Mutations in a minibinder against a Paraburkholderia BON domain-containing protein

A lone glutamate sits among the lysines and arginines in the helical part of the binding site on the target, a BON domain-containing protein from Paraburkholderia. Nearby strands offer valine and leucine side chains, and loops complete the surface. All structures and binding outcomes described here were computed rather than measured.

Target sequence: MQNSKLITAVLAAALLAAASAYAQESSDATQSPPPLQKKVLRAQNRQTEHAVRKALTATKGLNSSGVVVLAKNGAVTLEGSVPEESQIALAQNAAQGVAQAKSVTNRLTVKEPGN

Starting minibinder, 80 residues: PSLRERVRRIVERLARREFRRYPFLKYYSIDSIMARLLTPVMEASEDEIEDVEDEDEFREIVLYVARQFFRALRWELRNQ

Predicted structure:
């Protein structure tokens, strides 16, 4: 078999150019994307969640071990709990600083250790 | 049972196995914990759950939901 990595790279470049034109028009689309694109959209959501998680972990003064990060098409929701009320704002600010996070909905609650 | 309910049941079973013997469950409802911590993950994943076409996709989504839920659950149990 020929090396499919080169063929994949050429097809990816062609699809990227077409996707740029299509993305501009499809921002108004109301229908579900084709099955192949759902895998790409899922990967994008996971990547956004990872980027937000990384920002939370790097934030000093924030205990994010109880924070659940949920992303859907750039809409980030923070769920779960932090040990102090001041940390809710820290989590909000960290998530808002992530380029992939187009919006942040903060549903964190306070759960003090030992209570 | 719906596909959503199947995912919920599997994640609940995994949670009970992972954190065996949660005596505090007598004083706190596991259903309450599921509603607060698991339901938001399920809602965020609803399109992915409904679009499941094969066993590999089903496994992937179950693991994703379980991972998100377990993070929150372990924090809750540590604070008991």
């Amino acid at each position: 078999m020929q090396n499919s990595k080169l063929i994949t790279a050429v097809l990816a470049a062609a699809l990227l150019a077409a996707a740029s034109a299509y993305a501009q028009e499809s921002s108004d689309a109301t229908q579900s994307p084709p099955p192949l694109q759902k895998k790409v959209l899922r990967a994008q959501n996971r990547q956004t969640e990872h980027a937000v998680r990384k920002a939370l972990t790097a934030t000093k003064g924030l205990n994010s071990s109880g924070v659940v990060v949920l992303a859907k098409n750039g809409a980030v929701t923070l769920e779960g709990s932090v040990p102090e009320e001041s940390q809710i704002a820290l989590a909000q600010n960290a998530a808002q600083g992530v380029a992939q996070a187009k919006s942040v909905t903060n549903r964190l609650t306070v759960k003090e250790p030992g209570n | 049972p719906s596909l959503r309910e199947r995912v919920r049941r599997i994640v609940e079973r995994l949670a009970r196995r992972e954190f065996r013997r949660y005596p505090f469950l007598k004083y706190y409802s596991i259903d309450s914990i599921m509603a607060r911590l698991l339901t938001p993950v399920m809602e965020a994943s609803e399109d992915e759950i409904e679009d499941v076409e094969d066993e590999d996709e089903f496994r992937e989504i179950v693991l994703y939901v379980a991972r998100q839920f377990f993070r929150a659950l372990r924090w809750e149990l540590r604070n008991q």

Each variant was made from, and compared with, the best design so far, called the reference. Mutated residues always belong to the binder.

The first variant changed glutamate 57 to asparagine, tyrosine 64 to leucine and glutamate 76 to asparagine, all in helix 4. Glu57 had formed salt bridges with target Lys38 and Arg42, and Glu76 with target Lys111, while Tyr64 lay against target Arg46 and Glu49. Predicted affinity decreased sharply, and no reliable binding pose emerged. Lost charge pairing may have contributed, but no single mutation could be blamed.

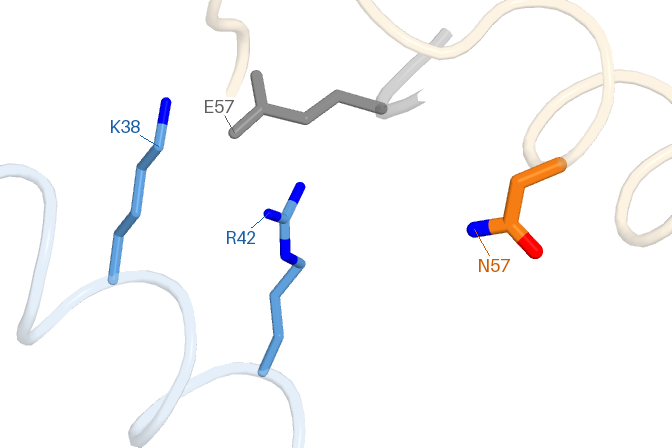
Glutamate 57 to asparagine near target Lys38 and Arg42, with the old side chain gray, the new one orange and target residues blue. Dashes in these pictures mark polar contacts in a single prediction; the discussion ignores those that don't recur across predictions.

Tyrosine 64 to methionine replaced the ring that rested on target Arg46 and the hydroxyl that hydrogen-bonded to target Glu49. It was predicted to be strongly deleterious, leaving the binder's placement uncertain. In this starting background, a flexible nonpolar chain apparently could not replace those contacts.

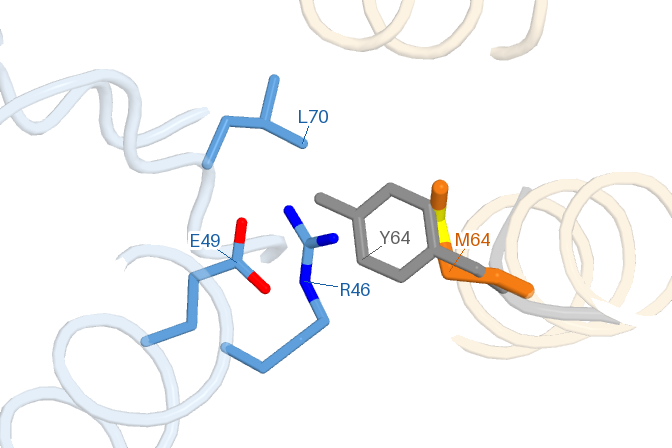
Tyrosine 64 to methionine beside target Arg46, Glu49 and Leu70.

Tryptophan 75 to asparagine altered a helix 4 residue that covered target Asn63, Ser65 and Gly66 and hydrogen-bonded to target Ser81. Predicted affinity was far lower, with no dependable pose. Asparagine was probably too small to span these loops as the flat indole ring had.

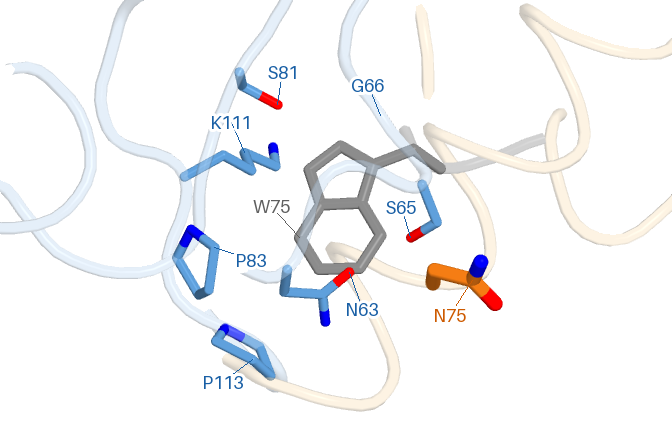
Tryptophan 75 to asparagine among target Asn63, Ser65, Gly66 and Ser81.

Glutamate 53 to tyrosine changed a loop residue paired with target Lys38. The predicted effect was strongly negative, and the complex was poorly defined. The starting pose may have relied on an acid near this basic patch.

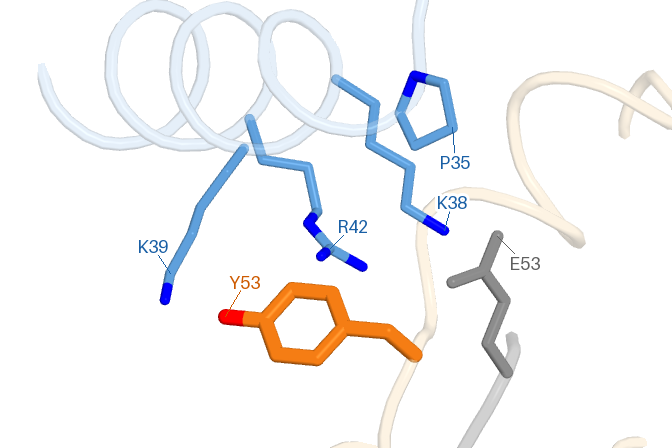
Glutamate 53 to tyrosine near target Pro35, Lys38, Lys39 and Arg42.

Another variant combined arginine 36 to alanine, leucine 37 to methionine and glutamate 53 to lysine. The first two, in helix 3, had no lasting target contact, whereas Glu53 bridged to target Lys38. The set was predicted to be highly damaging and gave no trustworthy pose. Repulsion between the new lysine and target Lys38 was one possible cause.

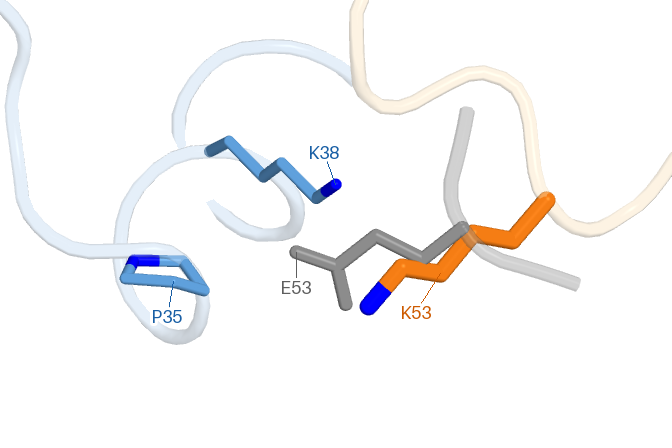
Glutamate 53 to lysine near target Pro35 and Lys38.

Tyrosine 64 to aspartate, tryptophan 75 to phenylalanine and arginine 78 to glutamate were made together in helix 4. Tyr64 had contacted the target helix and Trp75 the target loops, while Arg78 only grazed target Ser65. Predicted affinity decreased greatly, and the binder could not be placed reliably. Shrinking both aromatic residues plausibly removed too much packing.

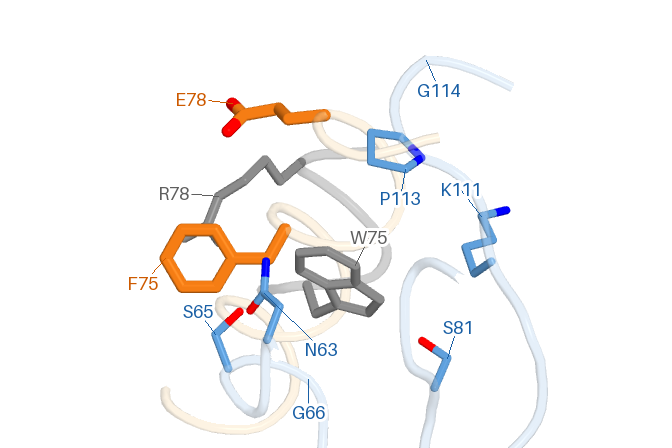
Tryptophan 75 to phenylalanine and arginine 78 to glutamate near target Asn63, Ser65, Ser81 and Pro113.

Arginine 71 to tyrosine was combined with tryptophan 75 to leucine and arginine 78 to asparagine. Arg71, also in helix 4, had lain against target Arg53 despite their like charges, and the other two met the target loops. The variant was predicted to be severely deleterious, with no settled pose. Any relief of repulsion may have been outweighed by losing the indole.

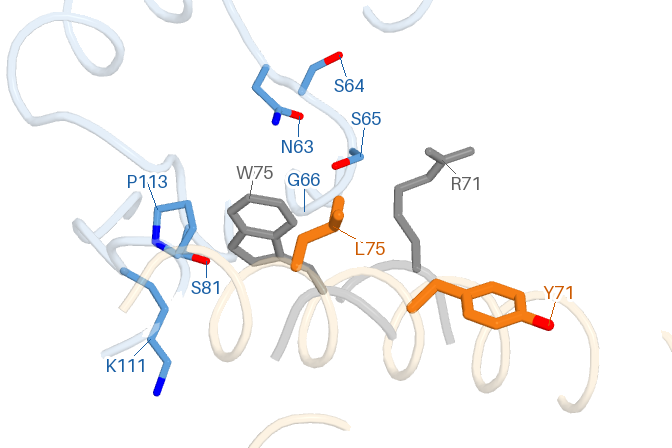
Tryptophan 75 to leucine and arginine 71 to tyrosine near target Asn63, Ser65, Gly66 and Ser81.

Glutamate 48 to leucine, glutamate 53 to serine and glutamate 76 to methionine replaced the salt-bridge partners of target Arg46, Lys38 and Lys111, respectively. Glu48, in helix 3, had also touched target Arg42. Predicted affinity was much lower, and the pose was unresolved. Removing so much negative charge probably suited the basic site poorly.

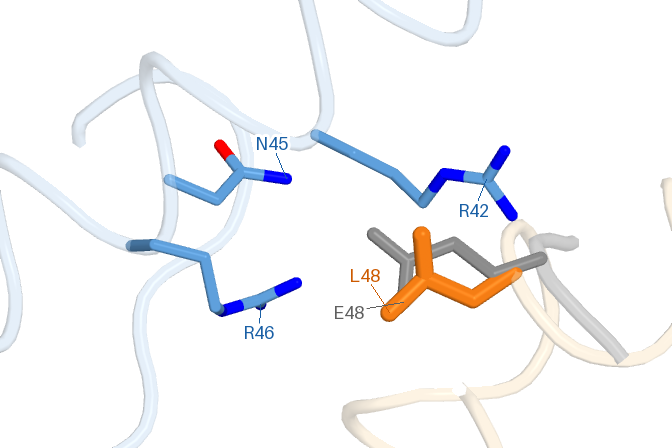
Glutamate 48 to leucine beside target Arg42, Asn45 and Arg46.

The next variant carried glutamate 57 to alanine, glutamine 68 to lysine and arginine 71 to phenylalanine. Gln68, in helix 4, had touched target Val68 and Leu70 and hydrogen-bonded to the backbone of target Val69. Glu57 had paired with target Lys38 and Arg42, and Arg71 adjoined target Arg53. The predicted effect was heavily negative, without a credible pose. Loss of the Glu57 charge was a plausible cause, though it was not isolated.

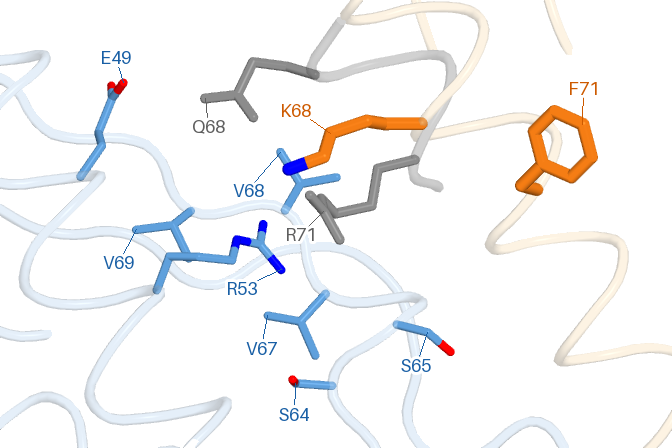
Glutamine 68 to lysine and arginine 71 to phenylalanine near target Glu49, Arg53, Val68 and Val69.

Arginine 36 to tryptophan changed a helix 3 residue with no persistent target contact. It was predicted to be strongly beneficial, and this variant became the reference. Trp36 only brushed target Thr8, but the pose shifted. Binder Ile61 now rested on target Arg42, binder Gln68 hydrogen-bonded to target Arg53, and binder Asp51 exchanged its backbone hydrogen bond to target Lys38 for a salt bridge. Binder Glu53 and Glu57 lost their bridges to that lysine. The gain may have been indirect, since the tryptophan's own contact explained little.

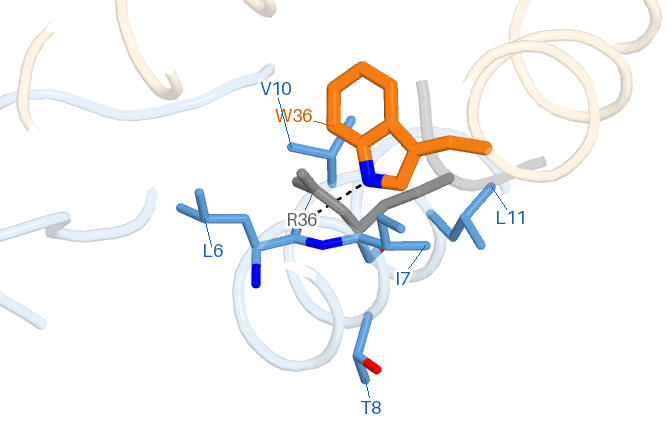
Arginine 36 to tryptophan near target Ile7, Thr8 and Leu11.

With Trp36 retained, alanine 35 to proline, glutamate 48 to asparagine and tyrosine 64 to phenylalanine were introduced. Ala35, in helix 3, had no stable partner, Glu48 engaged target Arg42, Asn45 and Arg46, and Tyr64 still met target Arg46 and Glu49. Predicted affinity decreased steeply. In a shifted pose, Asn48 hydrogen-bonded to target Tyr22 and Asn45 but formed no salt bridge, and Phe64 lay against target Glu49 and His50. Either the lost charge or a proline disturbing the helix could have contributed.

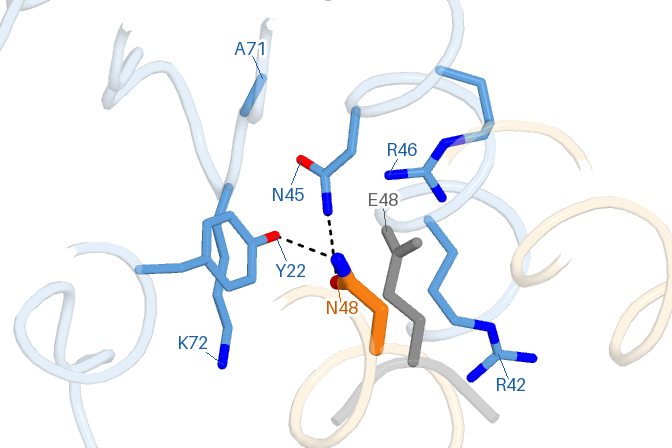
Glutamate 48 to asparagine among target Tyr22, Arg42, Asn45 and Arg46.

Glutamate 57 to tryptophan replaced an acid that now bridged target Lys39 and Arg42. The mutation was predicted to be very damaging, and no clear pose was found. A bulky neutral ring presumably could not satisfy those positive charges.

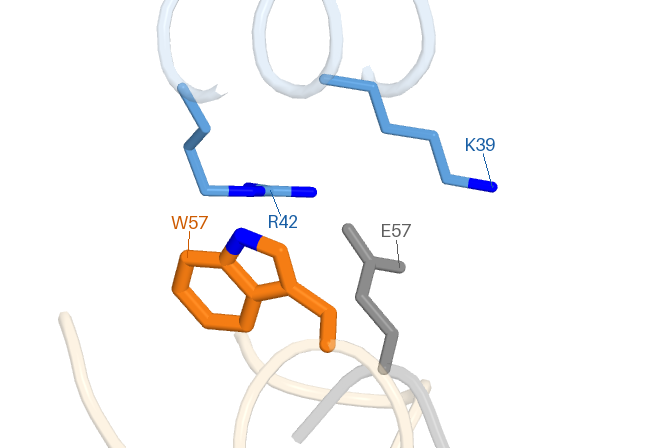
Glutamate 57 to tryptophan beside target Lys39 and Arg42.

Glutamate 48 to aspartate came with tryptophan 75 to leucine and glutamine 80 to threonine. Glu48 had bridged to target Arg46, the Trp75 footprint now included target Val82, Pro83 and Lys111, and the terminal Gln80 skimmed target Gln2 and Asn3. Predicted affinity was far lower, with placement uncertain. Shorter side chains at 48 and 75 may have failed to reach their partners.

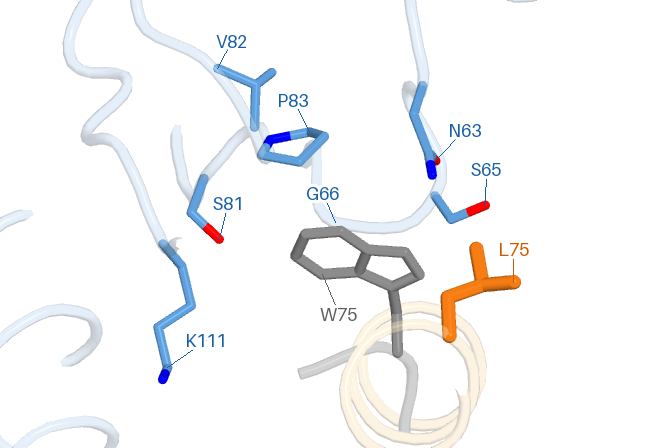
Tryptophan 75 to leucine among target Asn63, Gly66, Ser81, Pro83 and Lys111.

Glutamate 57 to asparagine was then tested alone, at the position facing target Lys39 and Arg42. The predicted effect was strongly negative, and the complex lacked a reliable arrangement. That a small amide and a large ring both fared badly suggested a need for glutamate's charge, and perhaps its reach.

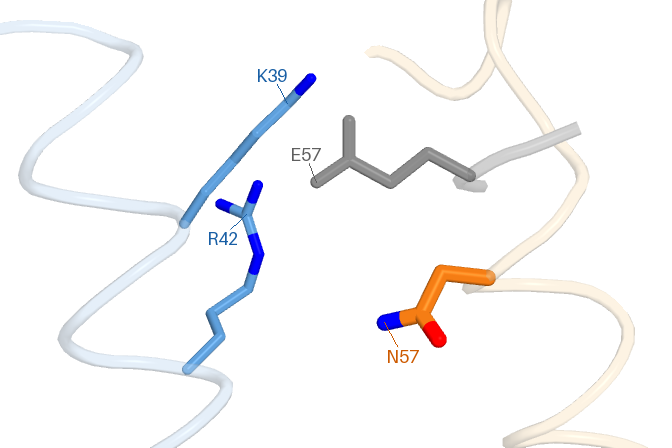
Glutamate 57 to asparagine beside target Lys39 and Arg42.

Tyrosine 28 to phenylalanine, glutamate 48 to glutamine and phenylalanine 69 to isoleucine followed. Tyr28, in a loop, had no regular contact, Glu48 paired with target Arg46, and Phe69 in helix 4 touched target Val68. The combination was predicted to be highly deleterious. Gln48 hydrogen-bonded to target Asn45 and Arg46, and Ile69 stayed on target Val68, but the pose moved and binder Tyr64 lost its hydrogen bond. Neutralizing position 48 may have cost more than new salt bridges from binder Asp51 and Asp54 returned.

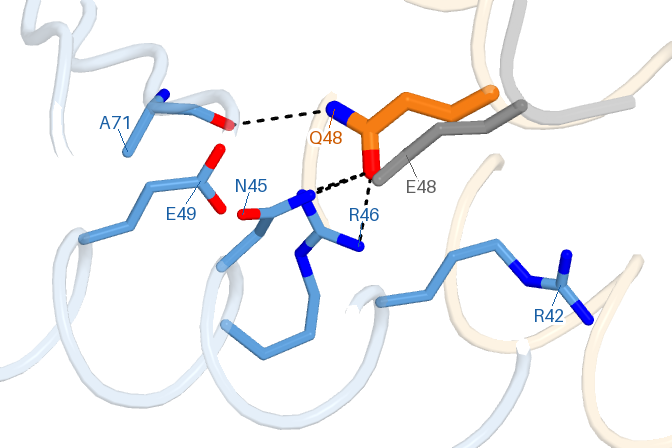
Glutamate 48 to glutamine near target Arg42, Asn45 and Arg46.

Tryptophan 75 to phenylalanine, on its own, changed the ring lying across the target loops around Gly66 and Pro83. Predicted affinity decreased greatly, and no convincing pose remained. Aromatic character alone seemed insufficient, pointing to the larger surface of the indole.

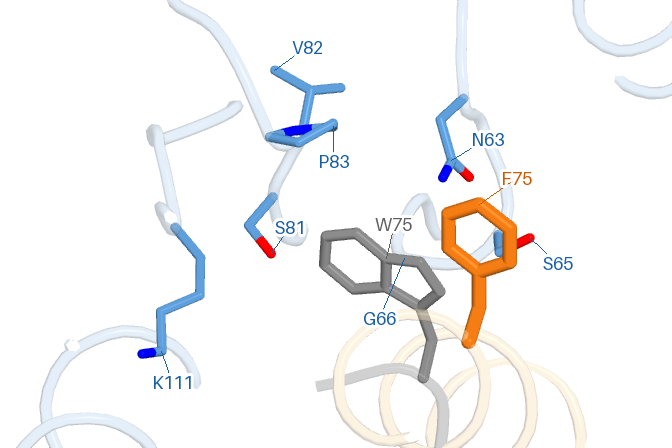
Tryptophan 75 to phenylalanine among target Asn63, Gly66, Ser81, Pro83 and Lys111.

Tyrosine 28 to leucine and alanine 35 to valine, at positions without sustained contacts, accompanied tyrosine 64 to glutamate, opposite target Arg46 and Glu49. The variant was predicted to be neutral and was not carried forward. Glu64 still rested on target Arg46, while binder Asp51 and Val52 gained contacts with target Arg42 and binder Ile61 lost its own. The tyrosine's hydrogen bond thus appeared dispensable here, perhaps because a long acidic side chain also suited the neighboring arginine.

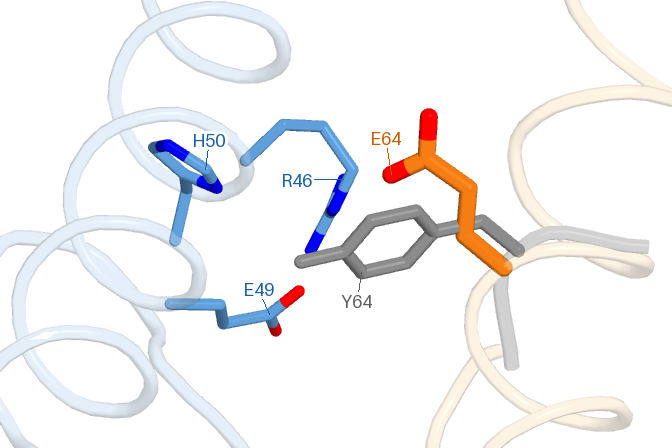
Tyrosine 64 to glutamate beside target Arg46, Glu49 and His50.

Alanine 15 to valine, glutamine 68 to lysine and arginine 78 to alanine were made together. Neither Ala15, in helix 1, nor Arg78 contacted the target consistently, whereas Gln68 touched target Val68 and hydrogen-bonded to target Arg53 and the Val69 backbone. Predicted affinity increased, and the variant became the reference. Lys68 kept the backbone bond and formed a salt bridge with target Glu49. Binder Asp47 gained a backbone hydrogen bond to target Lys38, although binder Glu48 lost its bonds to target Asn45 and Arg46. The new charge pair was a likely contributor, but the accompanying mutations could not be excluded, and the same lysine had earlier been part of a damaging combination.

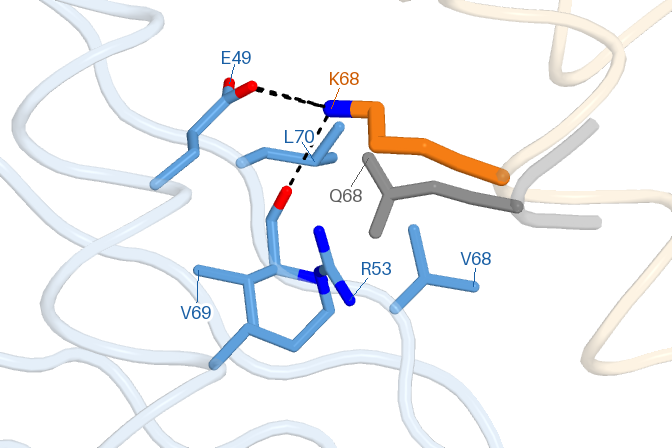
Glutamine 68 to lysine near target Glu49, Arg53, Val68 and Val69.

Arginine 20 to glutamate reversed a charge in helix 1 that had no enduring target contact. It was predicted to be tolerated, with no clear gain, and the reference was kept. Glu20 likewise found no partner, which probably explained the result. Elsewhere, binder Tyr64 gained contact with target His50, and binder Glu57 lost its bridge to target Lys39.

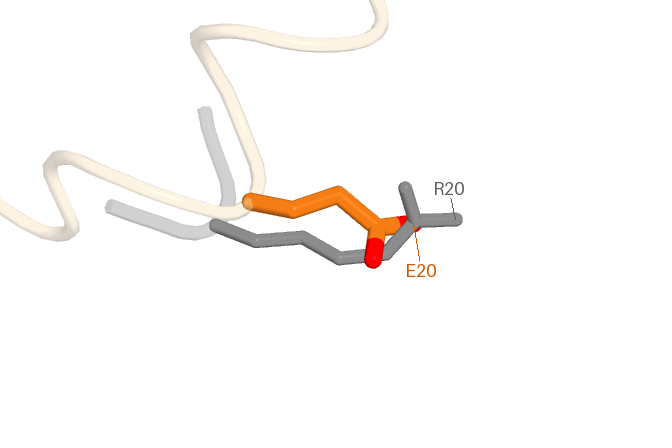
Arginine 20 to glutamate, with no target residue close enough to be drawn.

The best design carried arginine 36 to tryptophan, alanine 15 to valine, glutamine 68 to lysine and arginine 78 to alanine. Its predicted affinity was far higher than that of the starting design, and its interface was modelled with confidence.

Best design: PSLRERVRRIVERLVRREFRRYPFLKYYSIDSIMAWLLTPVMEASEDEIEDVEDEDEFREIVLYVARKFFRALRWELANQ

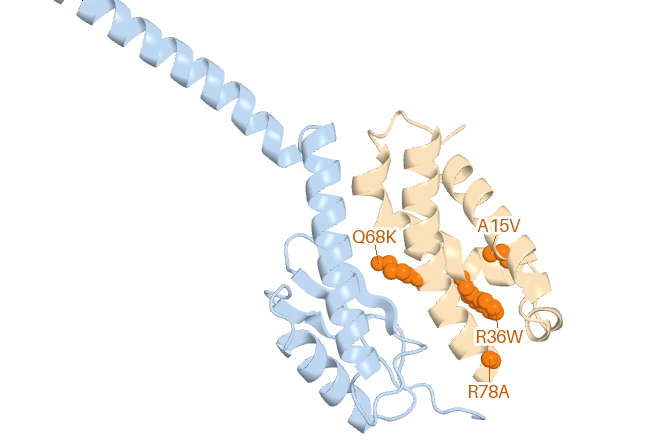
The whole final complex, with the target pale blue, the binder pale orange and side chains that differ from the start as orange spheres.

Overall, the predictions favored a binder that met the target's basic helix with acids: Glu57 against target Lys39 and Arg42, Glu48 against target Arg42, and Asp51 against target Lys38, with Asp47 reaching target Lys72 on a strand. Along helix 4, they favored tyrosine, or possibly glutamate, at 64 against target Arg46, lysine at 68 against target Glu49, a hydrophobic Phe69 on target Val68 and Leu70, and tryptophan at 75 across the loops. Tryptophan was also preferred at 36, for reasons its contacts left unclear. The predictions disfavored smaller side chains at 75, methionine at 64 and removal of the acid at 53 or 57. Every replacement of Glu48 was also disfavored, although each came with other mutations.